Engineer: The target is glutathione-dependent formaldehyde-activating protein, GFA, from Pseudomonadota: MQYLYGKCHCGAIRFRIRSAASRRVIDCNCSICFASGFLHVPVEHDDFELLEGGEHLTLYRFNTGIAEHTFCRVCGVKPFYRPRSHPHDYSVNLRCLDLPGANAFDVVAFDGKNWEENIQSFPQ

The starting design is a 67-residue minibinder: GLSKESRENALEFKVRNALPREFKRWVKKNYGPEALKDSLLMAKLYKEFRKKNYDKVKARVAKELAQ

The predicted pose of the binder on its target:
């Protein structure tokens, strides 16, 4: 069992995930994903472990309130969150992971601006 | 020491991190395992599950942290 480790910028929040068999990354164009620079690595709940810094997480919700957007309150980076599409699991920011290779993942676009129209085609 | 806001954030994360395993078990029992693949259903059910169960889980987590 292999793990990938991640952190926010300042290191106050640290986590790990089990290595995914799929190397697909979702690039969502919705306003918060774009503004956050967030590249989605889908992670099942049991494959995610927060190691440090739960006290530094700030929660933000908008629109439907289903998604639980979490940011580091110290540096402002968004390392992971619970997305609208799978709020019982996590989405981890690829940019916050300590990756062994530069070309380990394939990025796939998703039109999250039109979420209701496109969610049935959500990439896996 | 941590600020009041920091302690509340940590507690809230722990509470919300406790719900999904129980939720997925509840979905399998009540809707069958294929329901786990339906993202729209899962999001709708989780919102209701979290609403109904948040306070009970919060009380349990707070008690565990006091031990």
């Amino acid at each position: 069992m292999q793990y990938l480790y991640g952190k926010c910028h300042c290191g106050a929040i640290r986590f790990r995930i089990r290595s995914a068999a799929s190397r697909r990354v979702i690039d969502c164009n919705c306003s918060i994903c774009f503004a956050s620079g967030f590249l989605h690595v889908p992670v099942e709940h049991d494959d995610f472990e927060l190691l440090e810094g739960g006290e530094h997480l700030t929660l933000y919700r908008f629109n439907t309130g289903i998604a639980e957007h979490t940011f580091c309150r110290v540096c402002g980076v968004k390392p992971f969150y619970r997305p609208r599409s799978h709020p019982h699991d996590y989405s981890v920011n690829l940019r916050c992971l300590d990756l062994p290779g530069a070309n380990a993942f394939d990025v796939v676009a998703f039109d999250g601006k039109n979420w209701e129209e496109n969610i049935q085609s959500f990439p896996q | 020491g941590l600020s009041k806001e920091s302690r509340e954030n940590a507690l809230e994360f722990k509470v919300r991190n406790a719900l999904p395993r129980e939720f997925k078990r509840w979905v399998k029992k009540n809707y069958g395992p294929e329901a786990l693949k339906d993202s729209l259903l899962m999001a709708k059910l989780y919102k209701e599950f979290r609403k109904k169960n948040y306070d009970k889980v919060k009380a349990r987590v707070a008690k565990e942290l006091a031990q």

How does it sit on the target?

Analyst: It has no reliable placement, so its contacts are unknown. Every structure and binding outcome here is computed rather than measured. Each variant makes one replacement in the parent sequence, meaning the best design so far.

Engineer: What happens to binding with L40F, in the binder's third helix?

Analyst: It is predicted to stay put, so the parent sequence stands. The new phenylalanine rests against target Ile119, without evident benefit.

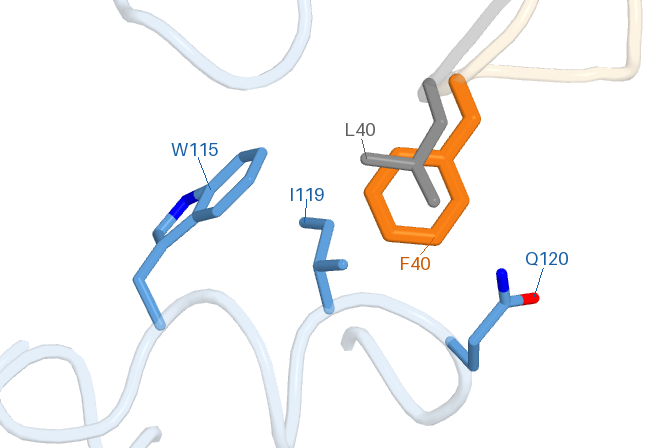
L40F, with the old side chain gray, the new one orange, and target Trp115, Ile119 and Gln120 blue. These views use one predicted model apiece and draw its polar contacts as dashes; some don't hold up in repeat predictions, and the text doesn't count them.

Engineer: Does K24G, in the first helix, favour binding or disfavour it?

Analyst: Neither, by the prediction, and the lysine stays. The binder's placement remains uncertain.

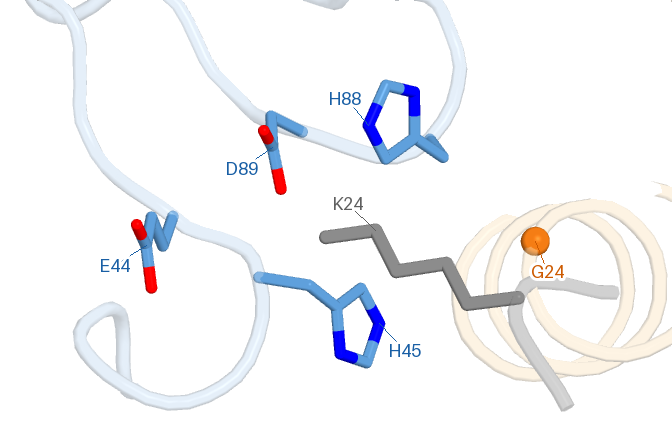
K24G with target Glu44, His45, His88 and Asp89.

Engineer: Say whether Y46Q, in the third helix, hurts or helps.

Analyst: It is predicted to hurt, and is dropped. An aromatic ring is lost, but without a dependable pose no contact explains the decline.

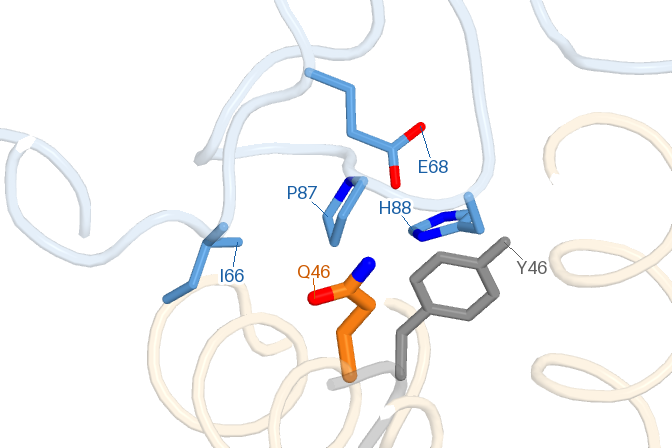
Y46Q with target Ile66, Glu68, Pro87 and His88.

Engineer: I'm curious whether N17H, in the first helix, leaves the target bound more firmly.

Analyst: Yes, more firmly as modelled, and this becomes the parent sequence. There is now a credible pose, with binder His17 lying against target His45 and Tyr90. It makes a backbone hydrogen bond to the former and also hydrogen-bonds to the latter. A ring that offers both packing and polar bonding plausibly helps locate the helix.

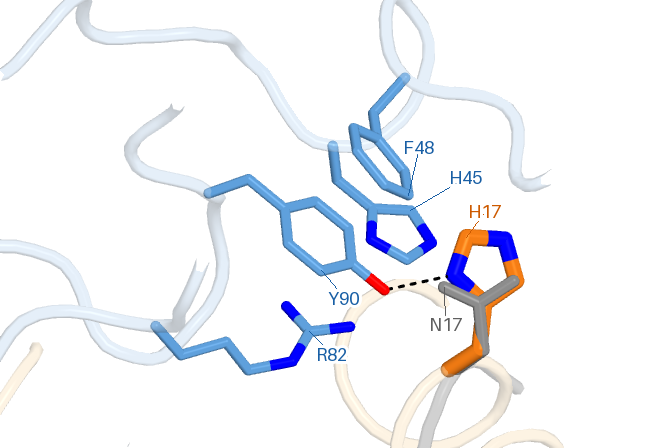
N17H with target His45, Phe48, Arg82 and Tyr90.

Engineer: Binder Asp55, in the third helix, has no lasting contact with the target. Does D55A reduce affinity?

Analyst: No, predicted affinity is about the same, and the aspartate stays. Alanine finds no partner either.

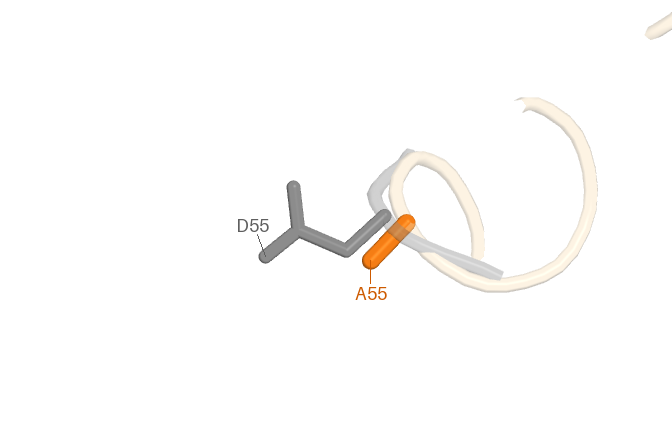
D55A, with no target residue near enough to draw.

Engineer: Binder Glu5, in the first helix, forms a salt bridge with target Arg73. What happens with E5G?

Analyst: Binding is expected to hold level, so the parent sequence is unchanged. Glycine makes no steady contact, which suggests the bridge contributes little.

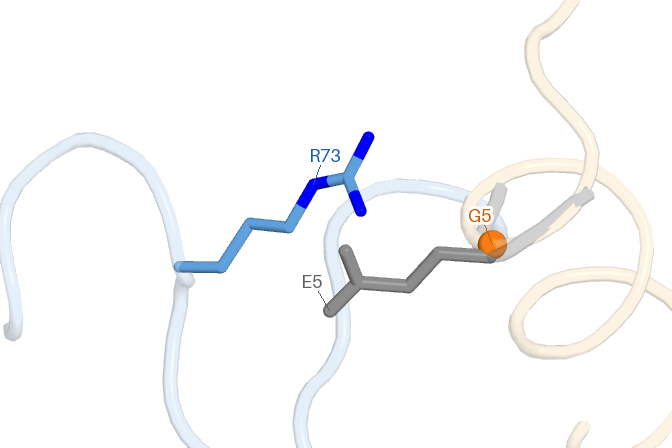
E5G with target Arg73.

Engineer: A turn along, binder Asn9 touches target Glu55 and hydrogen-bonds to the backbone of target Glu55 and Leu57. Does N9R favour binding or disfavour it?

Analyst: The prediction favours it, and it is carried forward. Arginine retains the Glu55 interactions, loses the Leu57 bond and reaches target Arg73, despite their like charges. Arg73 also loses its salt bridge to binder Glu5 and its hydrogen bond to binder Ser6. Packing by the longer side chain may compensate, but the contacts don't clearly explain the gain.

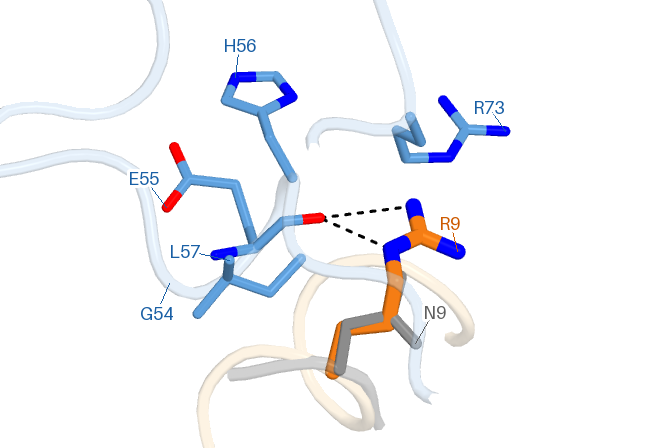
N9R with target Glu55, Leu57 and Arg73.

Engineer: Say whether R9P, replacing that arginine beside target Glu55 and Arg73, hurts or helps.

Analyst: It hurts predicted binding, so arginine stays. Proline touches Glu55 without the hydrogen bond, and binder Leu2 and Ser6 lose contact with that residue. Lacking an amide hydrogen, proline probably disturbs this end of the helix.

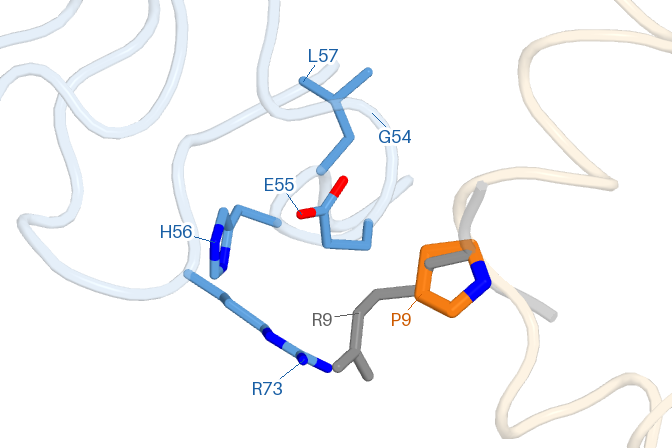
R9P with target Glu55, Leu57 and Arg73.

Engineer: Binder Ser6 rests on target Glu55. Does S6E leave the target bound more firmly?

Analyst: No, about as firmly in the model, and serine stays. Glutamate keeps that contact and adds a salt bridge to target Arg73. As with E5G, pairing with Arg73 seems to matter little.

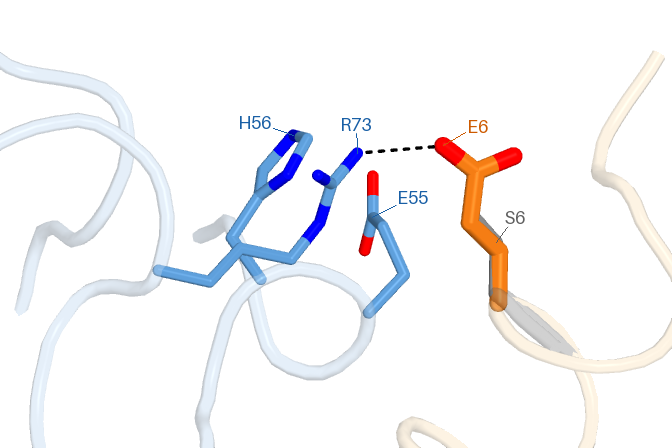
S6E with target Glu55, His56 and Arg73.

Engineer: Binder Lys24 now touches target His88 and forms a salt bridge with target Asp89. Does K24N reduce affinity?

Analyst: No, computed affinity is much the same, and the parent sequence stands. Asparagine keeps the His88 contact without the bridge. Binder Ser39 meets target Ser85, while binder Ala43 leaves target Pro87. The lysine's charge appears dispensable.

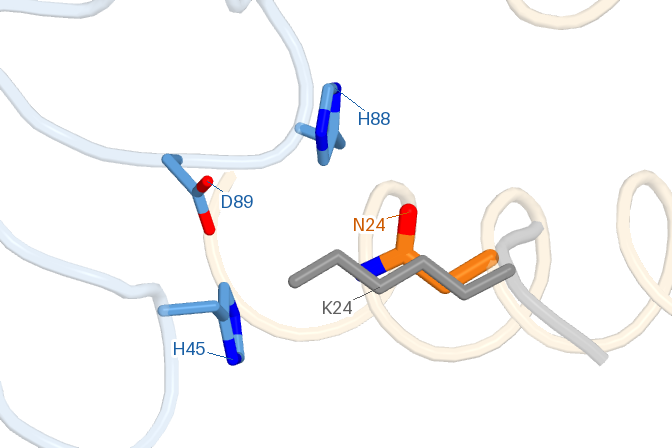
K24N with target His45, His88 and Asp89.

Engineer: Binder Tyr46 lies against target Pro87. What happens with Y46E?

Analyst: Predicted binding goes down, so tyrosine stays. Glutamate instead touches and hydrogen-bonds to target His88. Binder Lys24 loses target His88 and Asp89, and binder Leu40 loses target Ile119. Since glutamine also fares worse here, the ring, a good partner for proline, may help seat the binder.

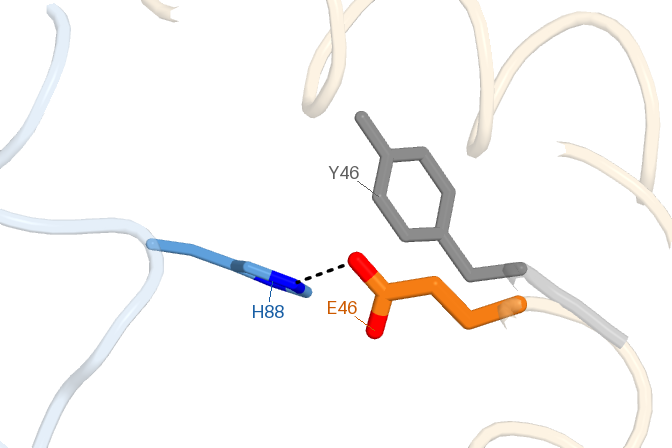
Y46E with target His88, the old binder laid onto the new pose.

Engineer: Binder Ala10, in the first helix, touches target Glu55. Does A10L favour binding or disfavour it?

Analyst: It favours binding in the prediction and joins the parent sequence. Leucine covers target Gly54 as well as Glu55. Glycine leaves its backbone accessible, and the larger nonpolar side chain probably buries more of that surface.

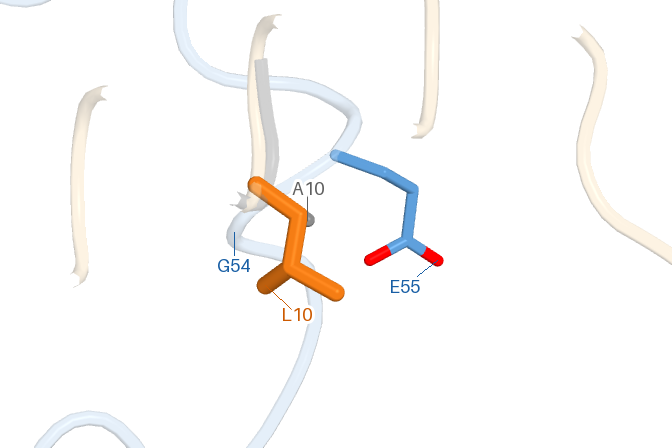
A10L with target Gly54 and Glu55.

Engineer: On the same helix, binder Phe13 nestles against target Leu50 and Leu57. Say whether F13G hurts or helps.

Analyst: It is predicted to hurt greatly, and is discarded. Glycine has no stable contact, and binder Glu12 and Arg16 come off target Leu59, with Arg16 also leaving the like charge of target Arg61. New contacts from binder Arg21, Leu36 and Asp38 to target His45, His88 and Gln120, respectively, don't make up for it. The likely cause is the loss of a hydrophobic anchor, perhaps compounded by glycine loosening the helix.

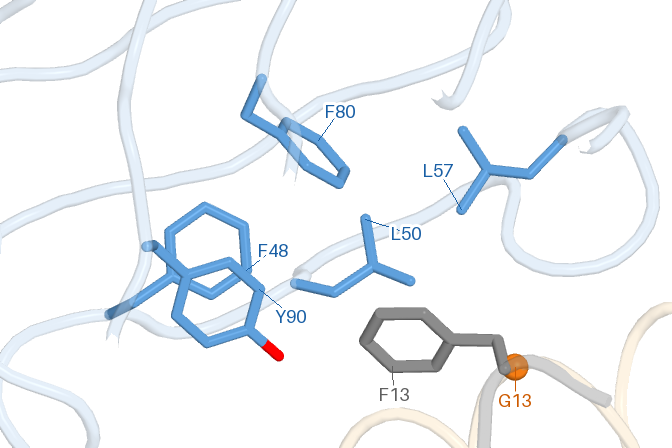
F13G with target Phe48, Leu50, Leu57, Phe80 and Tyr90.

Engineer: Binder Pro20, in the first helix, touches target His45, Arg82 and His88. Does P20A leave the target bound more firmly?

Analyst: Yes, far more firmly as modelled, making this the parent sequence. Alanine keeps the Arg82 and His88 contacts. Binder Phe13 now reaches target Phe48, while target His45 gains a hydrogen bond from binder His17 and packing from binder Arg21. Binder Arg16 moves away from target Arg61, though binder Ala43 and Tyr46 lose touch with target Pro87 and His88, respectively. Removing proline probably lets a more regular helix settle its other side chains into place.

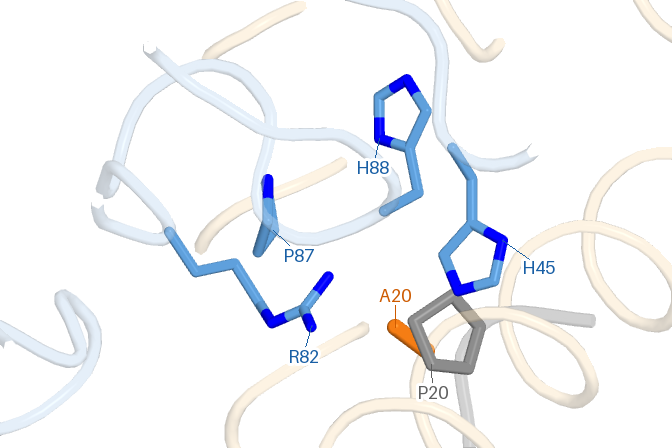
P20A with target His45, Arg82, Pro87 and His88.

Engineer: Binder Lys56, in the third helix, has no consistent target partner. Does K56R reduce affinity?

Analyst: No, expected affinity holds, and lysine stays. Arginine has no partner either. Binder Phe13 picks up target Tyr90, to no apparent effect.

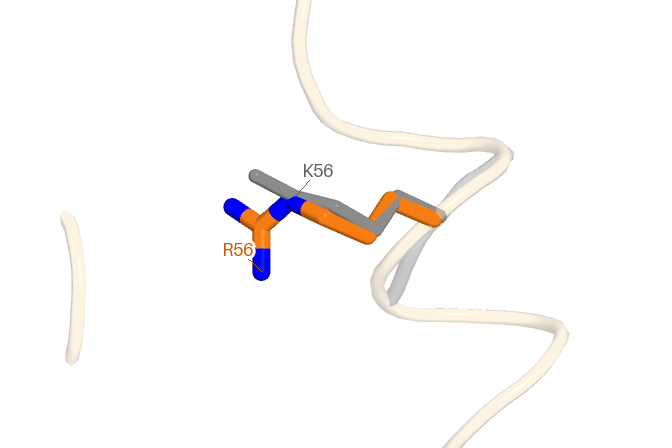
K56R, with no target residue near enough to draw.

Engineer: Binder Glu48, on that helix, also lacks a steady contact. What happens with E48K?

Analyst: Predicted binding stays put, as does the parent sequence. Lysine doesn't engage the target, which probably explains why reversing the charge is tolerated.

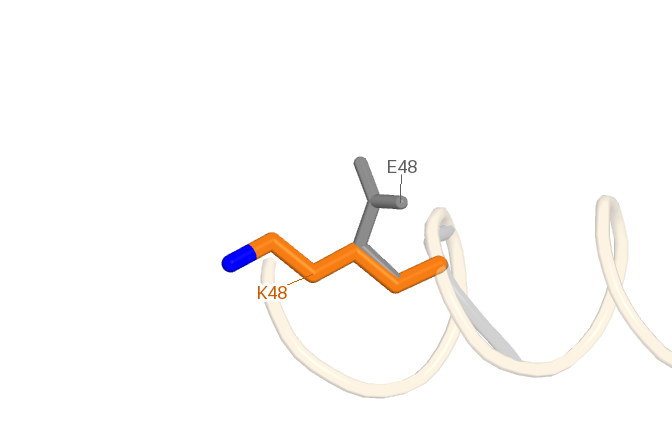
E48K, with no target residue within drawing range.

Engineer: Binder Ala43, in the third helix, sits against target Ile66 and Arg84. Does A43S favour binding or disfavour it?

Analyst: Neither, the prediction suggests, so alanine stays. Serine keeps the same partners, and binder Phe13 gains target Tyr90. Either small side chain seems to fit.

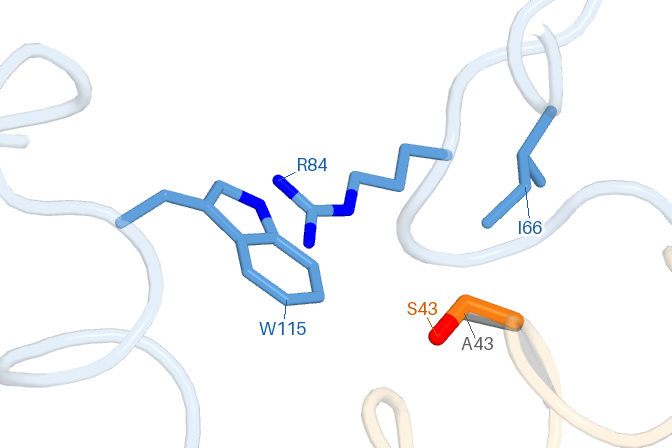
A43S with target Ile66, Arg84 and Trp115.

Engineer: Binder Arg21, in the first helix, leans on target His45. Say whether R21F hurts or helps.

Analyst: Neither, as computed, and arginine stays. Phenylalanine meets the same histidine, apparently no more usefully.

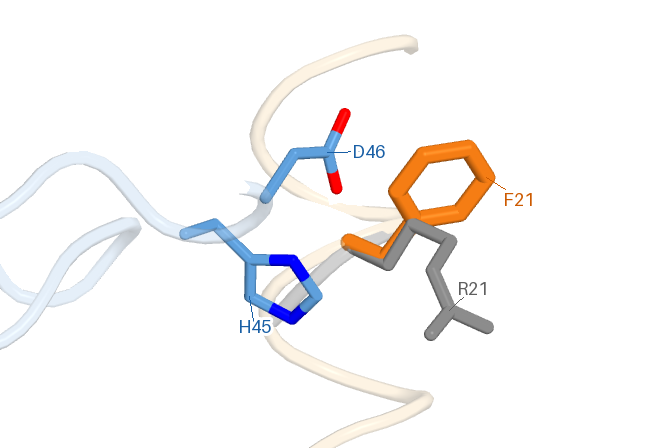
R21F with target His45 and Asp46.

Engineer: Does R21Y, at that same contact with target His45, leave the target bound more firmly?

Analyst: No, about as firmly in the model, so it isn't adopted. Tyrosine also rests on His45, suggesting that several large side chains serve equally well.

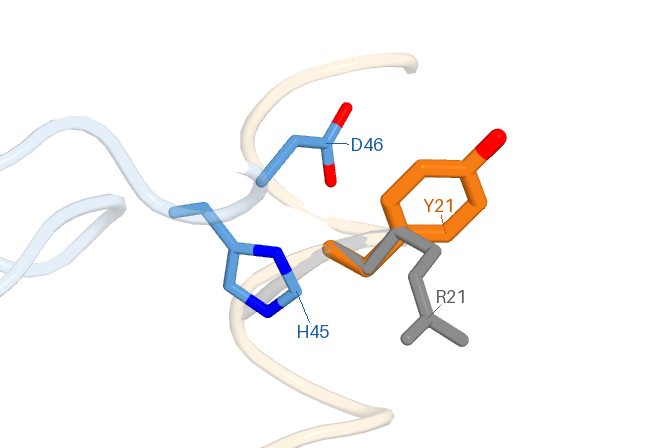
R21Y with target His45 and Asp46.

Engineer: Which design comes out best overall?

Analyst: The one combining N9R, A10L, N17H and P20A. It is predicted to bind far better than the start, with a confidently modelled interface: GLSKESRERLLEFKVRHALAREFKRWVKKNYGPEALKDSLLMAKLYKEFRKKNYDKVKARVAKELAQ

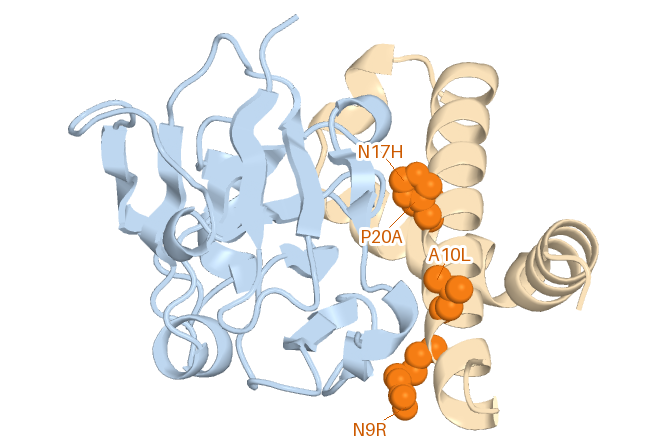
The final complex, with the target pale blue, the binder pale orange and side chains that differ from the start as orange spheres.

Engineer: What does this target want from a binder?

Analyst: The predictions favour a regular first helix with a large hydrophobic anchor at position 13, where phenylalanine meets target Phe48, Leu50, Leu57 and Phe80. Around it they favour histidine at 17, bonding to target His45 and Tyr90, leucine at 10 over target Gly54 and Glu55, and arginine at 9, though the reason for that last preference is unclear. At 20 they strongly prefer small, helix-forming alanine to proline.

On the third helix they favour tyrosine at 46, against target Pro87 and hydrogen-bonded to target Glu68. Binder Leu40 covers target Trp115, Ile119 and Gln120, and a small residue suffices at 43. Binder Arg16 and Arg50 form salt bridges with target Glu68, but no variant tests their worth.

The predictions argue against proline at binder positions 9 and 20, stripping the side chain from 13, and trading the ring at 46 for glutamine or glutamate. They show little return from the salt bridges tested at 5, 6 and 24, aromatic rings at 21, or replacements away from the interface at 48, 55 and 56.